Q: The target is the penicillinase repressor from Planctomycetota, possibly one domain of it: MRSDLSRRERQIMEVIYQLGEPTANEIVAAMPDPLANATVRTQLRTLESKGVVKHRREGKQFVYFPAVPRKNAAVKAFRKVLEIFFGGSVEDALATHLADPKTKLSDDQVKRLRQLLKEHQTRGGK

The starting antibody Fv, numbered sequentially along each chain, is: VH: EVQLEESGGGLVTPGGSLRLSCAASGYEFSDFDMSWVRQTPEKRLEWVAFINYDGSKKSYPDTVKGRFTISRDDAKNTLYLQMSSLQSEDTAMYYCTRNLRRVIDYWGRGTTLTVSS VL: QAVVTQESALTTSPGETVTLTCRSSTGAVTDDHYPNWVQEKPDHLFTGLIGATSLRFAGVPVRFSGSLIGGKAALTITGAQTEDEAIYFCALNSDYRWVFGGGTKLTVL

Folding the sequences together gives this model.
Amino acid sequence: MRSDLSRRERQIMEVIYQLGEPTANEIVAAMPDPLANATVRTQLRTLESKGVVKHRREGKQFVYFPAVPRKNAAVKAFRKVLEIFFGGSVEDALATHLADPKTKLSDDQVKRLRQLLKEHQTRGGK
Amino acid sequence: EVQLEESGGGLVTPGGSLRLSCAASGYEFSDFDMSWVRQTPEKRLEWVAFINYDGSKKSYPDTVKGRFTISRDDAKNTLYLQMSSLQSEDTAMYYCTRNLRRVIDYWGRGTTLTVSS
Amino acid sequence: QAVVTQESALTTSPGETVTLTCRSSTGAVTDDHYPNWVQEKPDHLFTGLIGATSLRFAGVPVRFSGSLIGGKAALTITGAQTEDEAIYFCALNSDYRWVFGGGTKLTVL
């Protein structure tokens, strides 16, 4: 869905992600190709109508931020643990955790894990 | 074109005070955060003050906190640095900079402050 | 970020690719440090090149690029020119406080 953005719209979104909540004039100043302020403001309104960007008031001006936050830091941290300690293997990491005598899974947790694996299989379809 | 021009540098004795000014042009000054950065005689760059676009947020390193005050006058498109209790370690070329939030894109030409007895 | 470290000097030749690095004493450099590169030429001419890791500022030649490599910020000059001989500083930001590296003197022979 969000991959249906125009090239210019994607450039504006990248600037927003990089600067971290810029004003419209800061976006204009950071664009890789020159754009008029009015053009950037028009495209911000379009991006807002598409639900990709939001704004809030900061003092006398609006600042813009993505409606969908940057990649989840927890996912990044988990992948790093897998890379460093388990050679990228989720099954080895899980096996190690489950083999720990201090690890206790309730019946509901086991059921939930089975369901997640089942859902992943049907999503893959391969 | 963005231009930043510093002024007000000079020779000051230890313990003295001085105010630097930076005239900004070529962009909407009131929409941008600003900073002061100095280069010491040893050629090291040190950030010394930050102010956001409406003046509601300021920050300083511990080395100047309590002695330096950054301010802005949007009607005059001017950034200020009020410095007091100056010491020889404050000798440097002082640069006015424009921020895009946490990054610096434009630098002024600098004004020299020398603190000497 | 207590200390930011850069190579003191690097030498390259026209047409070669050179990479300058910027590391932090507190750990890996990430996008949340907003790595920022500036070029100093005589007489005290400072030109911003790159901010927020890879954002090239207006008017900066495309041969300059920014990235993260091995937990360091990197400035790469692809096809160095003689006019690229300069001192290059990086700055890292944490909570609206900046720390600059010591600068890298790039010589182009």

A: All structures and binding effects here come from prediction, not laboratory measurement.

Q: What comes of light Tyr34Ile/Asp95Asn? Tyr34, in CDR-L1, grazes target Gln18, Leu19 and Gly20, while Asp95, in CDR-L3, has no steady contact.

A: The design ranks worse than the starting Fv, which remains the parent. It cannot be placed reliably on the target, and such faint original contacts explain little.

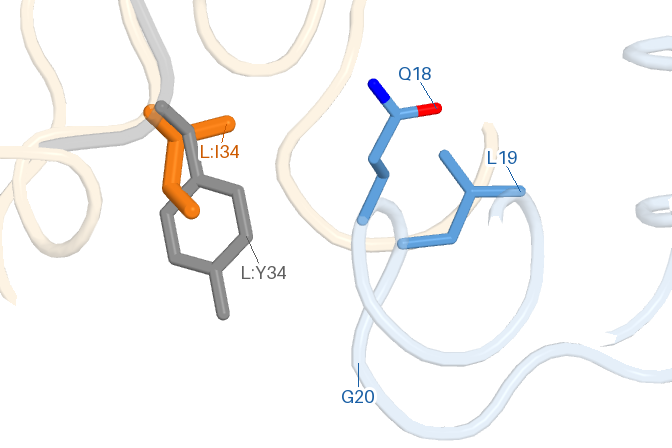
Light Tyr34Ile overlaid on the parent's pose near target Gln18, Leu19 and Gly20, with the old side chain gray, the new orange and target residues blue. These views use one predicted model apiece and draw its polar contacts as dashes; a bond that most other predictions lack is treated as absent in the text.

Q: How about heavy Tyr53Lys/Asp54Val/Leu100Val with light Asp31Ser? In CDR-H2, Tyr53 hydrogen-bonds to the target's Glu58 and Lys60 backbone, and Asp54 brushes Gly59 and Lys60. Leu100, in CDR-H3, rests against target Leu19 and Glu26; light Asp31 pairs with target Arg70.

A: It ranks about level, so the parent stays. In a shifted pose, heavy Lys53 forms a salt bridge with target Glu26 and Val100 keeps leucine's partners, while heavy Val54 and light Ser31 lose contact. Gains and losses may cancel.

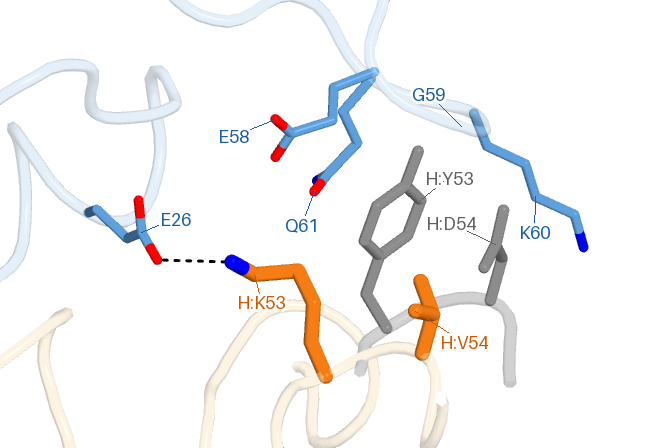
Heavy Tyr53Lys/Asp54Val with target Glu26, Glu58 and Lys60.

Q: And heavy Arg101Thr with light Leu55Phe? Arg101, in CDR-H3, makes salt bridges with target Glu26 and Glu58 and hydrogen-bonds to the Glu21 backbone. Leu55, in CDR-L2, lies against target Gln18, Leu19 and Ala30.

A: This is predicted to impair binding severely, and no dependable pose emerges. Threonine lacks the reach and charge to bridge those glutamates, though the bulkier phenylalanine may contribute.

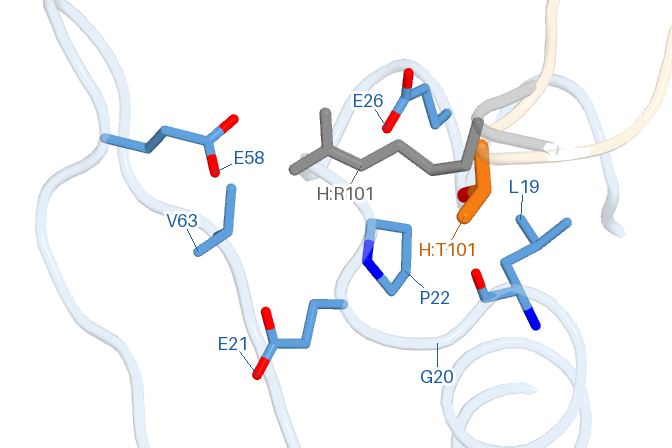
Heavy Arg101Thr on the parent's pose, near target Glu21, Glu26 and Glu58.

Q: What about heavy Asp31Tyr/Asp54Glu with light Ser54Leu? Heavy Asp31, in CDR-H1, hydrogen-bonds to target Asn25 and Gln61, Asp54 skims Gly59 and Lys60, and light Ser54 hydrogen-bonds to target Gln18.

A: The design is inferior by the score, its placement uncertain. Leucine's side chain cannot hydrogen-bond, and tyrosine may crowd a polar patch.

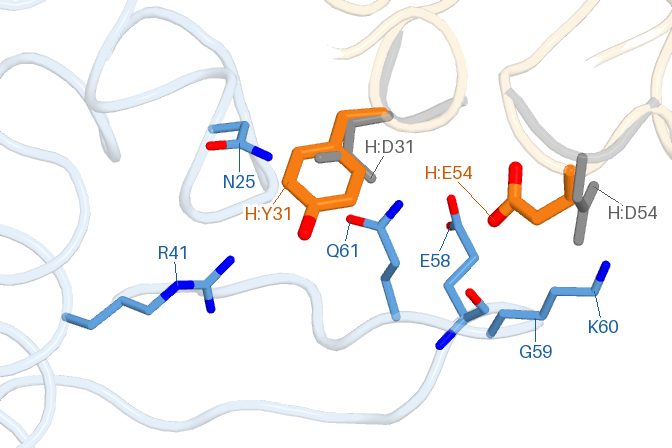
Heavy Asp31Tyr/Asp54Glu on the parent's pose, near target Asn25, Gly59 and Gln61.

Q: Light Ser54Tyr/Leu55Gly changes the CDR-L2 pair touching target Gln18, Leu19 and Ala30. What follows?

A: The modelled interface deteriorates, leaving no trustworthy pose. Glycine removes a hydrophobic side chain, and tyrosine probably cannot reproduce serine's short hydrogen bond.

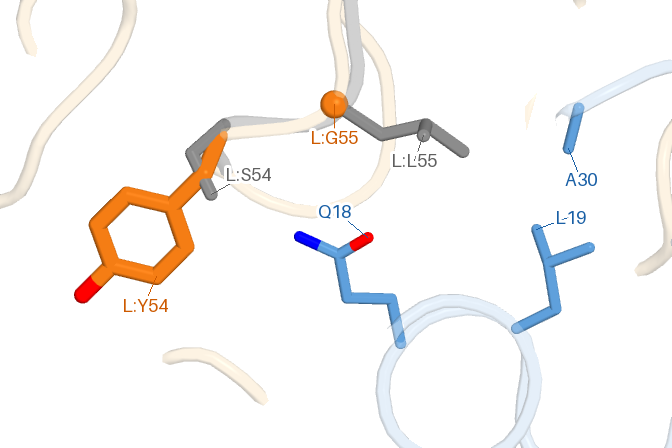
Light Ser54Tyr/Leu55Gly on the parent's pose, beside target Gln18, Leu19 and Ala30.

Q: Consider heavy Phe32Tyr/Tyr53His/Leu100Tyr with light Asp31Glu. Phe32, in CDR-H1, covers target Asn25, Glu26 and Ala29. The others touch the target's Glu58 to Gln61 stretch, Leu19 and Glu26, and Arg70, respectively.

A: It ranks worse and finds no settled position. Tyrosine may be too large at heavy 100, but four simultaneous replacements obscure the cause.

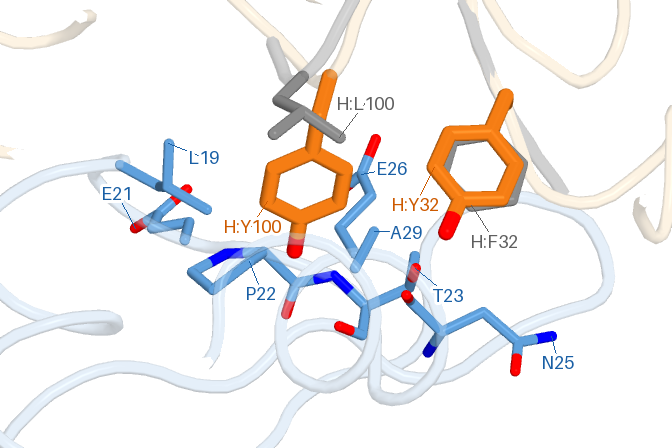
Heavy Phe32Tyr/Leu100Tyr on the parent's pose, near target Leu19, Asn25 and Glu26.

Q: How does heavy Asp31Gly/Asp54Glu with light Pro35Ala fare? Asp31 bonds to target Asn25 and Gln61, Asp54 hardly reaches Gly59 and Lys60, and Pro35, in CDR-L1, has no steady contact.

A: It is predicted to improve binding and becomes the parent. Heavy Glu54 now meets target Gly59 and hydrogen-bonds to its backbone, plausibly through its extra length. Heavy Gly31 only skims the surface, Tyr53 loses its bond to target Lys60, and light Ala35 stays clear. Glu54 also appeared in a worse design, so its companions matter.

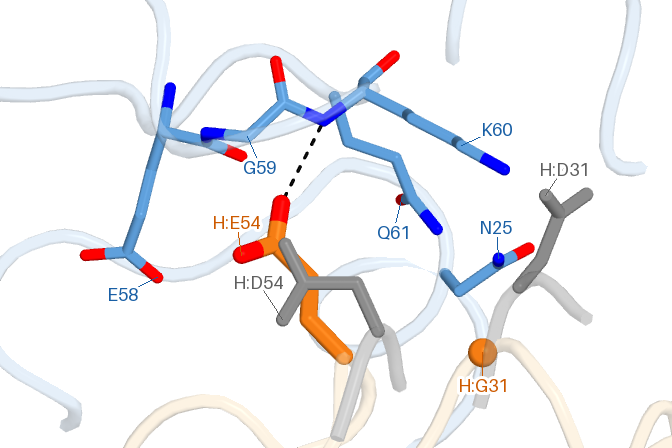
Heavy Asp31Gly/Asp54Glu with target Asn25, Gly59 and Gln61.

Q: From that parent, what of heavy Asp33Gly/Leu100Phe with light Ala52Gly? Asp33, in CDR-H1, sits near the like-charged target Glu26. Leu100 contacts target Leu19, Glu26 and Ala30, and light Ala52 meets target Gln18.

A: The modelled interface deteriorates sharply, with no reliable pose. Crowding by phenylalanine or loosening by two glycines may outweigh any relief of repulsion.

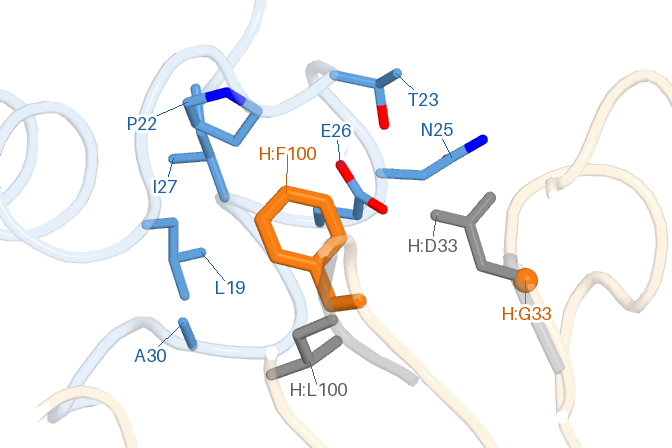
Heavy Asp33Gly/Leu100Phe on the parent's pose, near target Leu19, Glu26 and Ala30.

Q: And heavy Asp33His/Arg101Asn with light Tyr34Leu? Asp33 neighbors target Glu26, Arg101 bridges Glu26 and Glu58, and Tyr34 now leans on target Leu19.

A: The design ranks far worse and cannot be placed confidently. Short, neutral asparagine cannot make arginine's salt bridges, the likeliest cause.

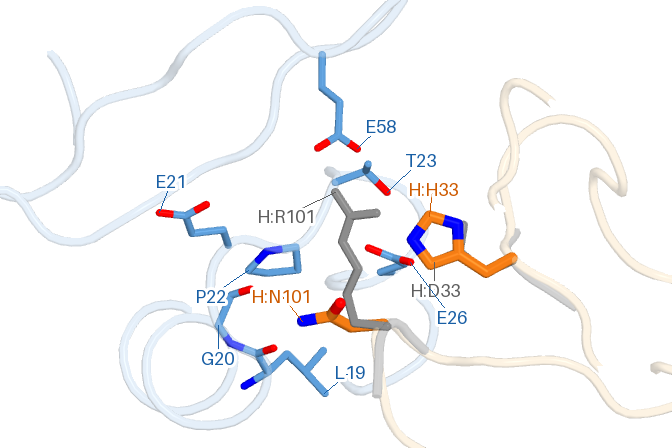
Heavy Asp33His/Arg101Asn on the parent's pose, near target Glu21, Glu26 and Glu58.

Q: What happens with heavy Gly31Glu/Phe32Tyr/Tyr53Arg and light His33Asn? Gly31 grazes target Asn25, Phe32 covers Asn25, Glu26 and Ala29, and Tyr53 contacts Thr23, Gln61 and the Glu58 backbone. Light His33, in CDR-L1, has no steady partner.

A: By the score, it is inferior. Heavy Glu31 hydrogen-bonds to target Asn25, and Arg53 pairs with Glu26 and Glu58. However, heavy Tyr32 misses target Ala29 and heavy Arg101 loses its Glu26 salt bridge, perhaps because the arginines compete.

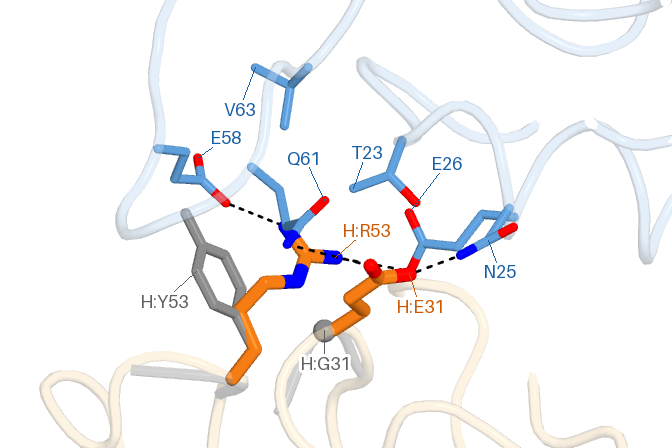
Heavy Gly31Glu/Tyr53Arg with target Asn25, Glu26 and Glu58, the parent overlaid on the new pose.

Q: How about heavy Glu54Asp/Leu100Phe/Val103Gly? Glu54 bonds to the target's Gly59 backbone, Leu100 sits against Leu19, Glu26 and Ala30, and Val103, in CDR-H3, brushes Leu19.

A: It is predicted to impair binding, and the pose is unresolved. Aspartate shortens the reach toward target Gly59, and an aromatic ring at heavy 100 again accompanies a decline.

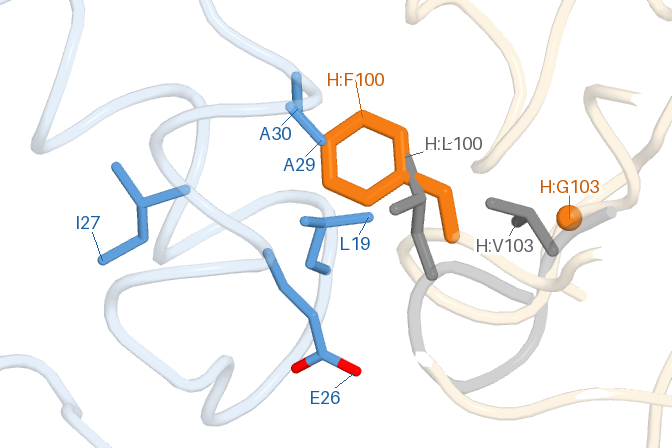
Heavy Leu100Phe/Val103Gly on the parent's pose, near target Leu19, Glu26 and Ala30.

Q: Heavy Arg102His, in CDR-H3, and light His33Gln replace residues with no steady target contact. Does that matter?

A: The design ranks worse. The pose shifts, but neither new residue engages the target, so the contacts leave this unexplained.

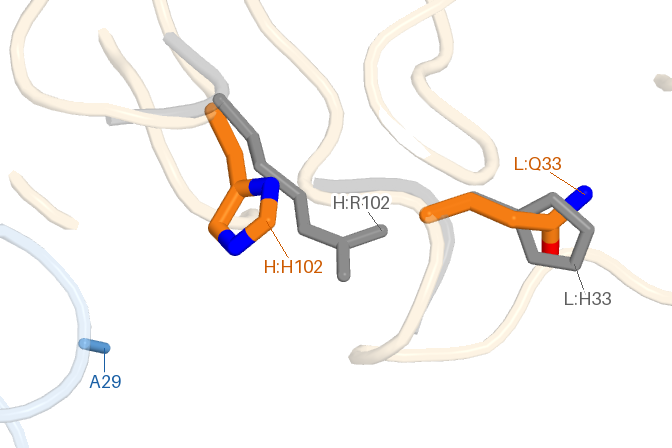
Heavy Arg102His and light His33Gln with target Ala29, the parent overlaid on the new pose.

Q: What about heavy Arg101Met/Val103Asp, where Arg101 holds target Glu26 and Glu58 and Val103 grazes Leu19?

A: It is far inferior by the score, without a credible pose. Methionine offers length but no charge, while aspartate adds an acid near an acidic surface; both probably hurt.

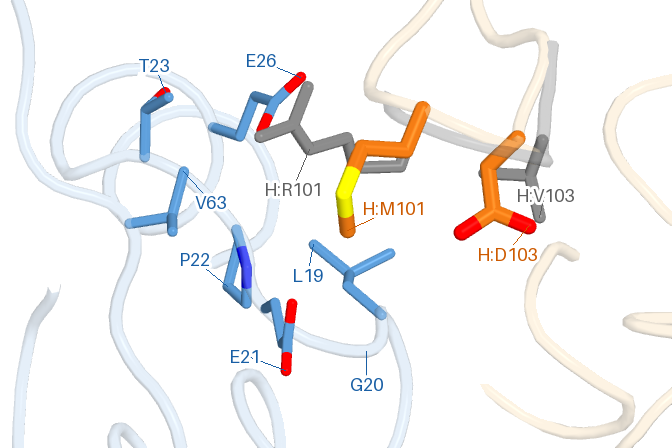
Heavy Arg101Met/Val103Asp on the parent's pose, near target Leu19, Glu21 and Glu26.

Q: And heavy Ser30Ile/Arg98Thr/Arg101Asp/Val103Thr? Arg101 bridges the two target glutamates, while Ser30, Arg98 and Val103 lightly touch target Gln61, Ala29 and Leu19, respectively.

A: The modelled interface deteriorates greatly, and placement is again uncertain. Reversing the charge at heavy 101 probably turns attraction into repulsion.

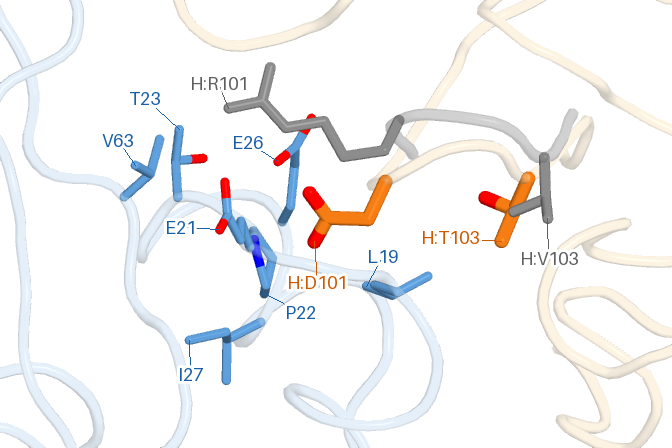
Heavy Arg101Asp/Val103Thr on the parent's pose, near target Leu19, Glu21 and Glu26.

Q: What comes of heavy Tyr53Arg/Arg102His with light Asp95Asn/Trp98Tyr? Tyr53 contacts target Thr23, Gln61 and the Glu58 backbone; the other three, all in CDR3 loops, have no steady partners.

A: This design ranks better and becomes the parent. Heavy Arg53 keeps the backbone bond to target Glu58 and adds a salt bridge there. Heavy Arg101 gains contact with target Leu19 and a bond to the Gly20 backbone, losing a hydrogen bond to Glu26 but keeping that salt bridge. Heavy His102 grazes the target, and the light replacements stay clear. Arg53 may help here because it leaves Glu26 to Arg101, though no design isolates it.

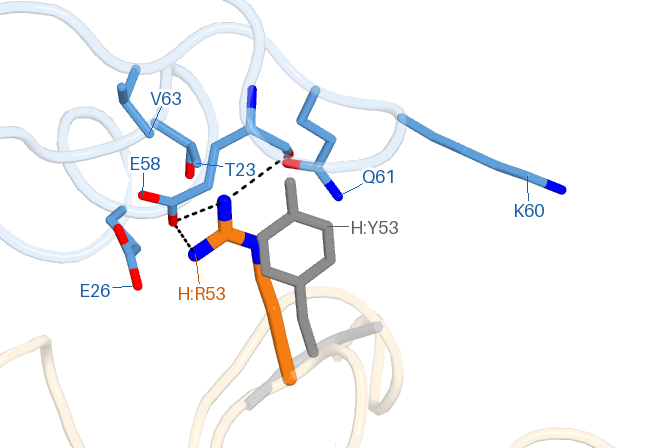
Heavy Tyr53Arg with target Thr23, Glu58 and Gln61.

Q: On that parent, how does heavy Asp33His/Arg98Lys do? Asp33 still lies near target Glu26, and Arg98, at the base of CDR-H3, skims Ala29.

A: The modelled interface improves, and both replacements are kept. Heavy His33 only brushes target Glu26 and Lys98 has no steady contact, so reduced repulsion is the likely gain. Earlier replacements of Asp33 came with changes at heavy 100 or 101, which may have masked it.

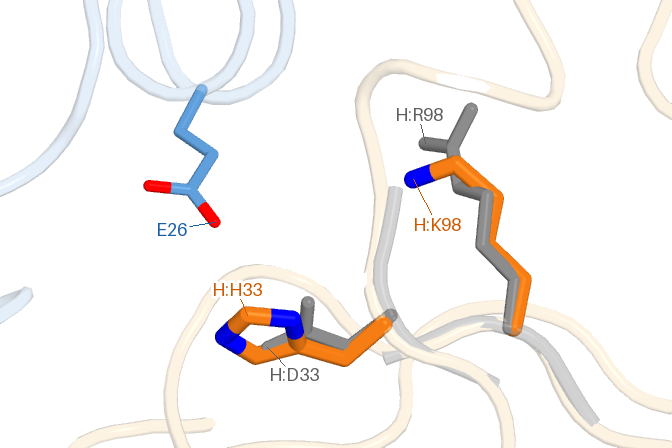
Heavy Asp33His/Arg98Lys with target Glu26, the parent overlaid on the new pose.

Q: Which design is best overall?

A: This last one, which ranks far better than the start, with a moderately confident predicted interface. It carries heavy Asp31Gly/Asp33His/Tyr53Arg/Asp54Glu/Arg98Lys/Arg102His and light Pro35Ala/Asp95Asn/Trp98Tyr: VH: EVQLEESGGGLVTPGGSLRLSCAASGYEFSGFHMSWVRQTPEKRLEWVAFINREGSKKSYPDTVKGRFTISRDDAKNTLYLQMSSLQSEDTAMYYCTKNLRHVIDYWGRGTTLTVSS VL: QAVVTQESALTTSPGETVTLTCRSSTGAVTDDHYANWVQEKPDHLFTGLIGATSLRFAGVPVRFSGSLIGGKAALTITGAQTEDEAIYFCALNSNYRYVFGGGTKLTVL

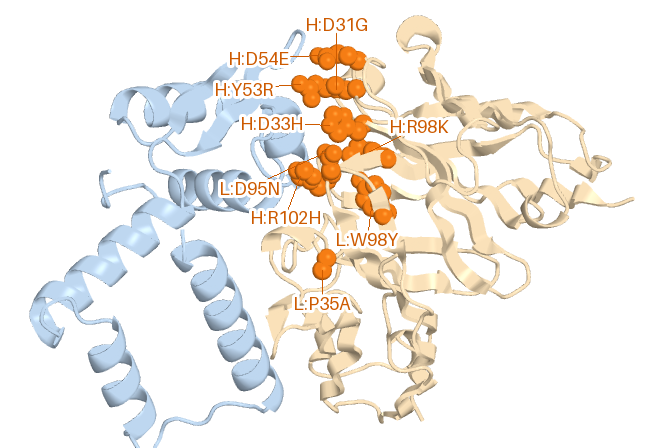
The final complex, target pale blue and binder pale orange, with side chains changed from the start as orange spheres.

Q: What does this target want from a binder?

A: The predictions favor long, positive side chains facing its glutamates: heavy Arg101 for target Glu26 and Glu58, and heavy Arg53 for Glu58. They favor hydrophobic contact with its helical residues from heavy Phe32, an aliphatic heavy 100 and light Ala52 and Leu55. At the edges, light Ser54 and heavy Glu28 hydrogen-bond to target Gln18 and Asn25, while heavy Glu54 reaches Gly59.

Although replacements were never tested singly, the predictions argue against losing heavy Arg101, placing an aromatic ring at heavy 100, putting bulk at light 54, or leaving an acid beside target Glu26.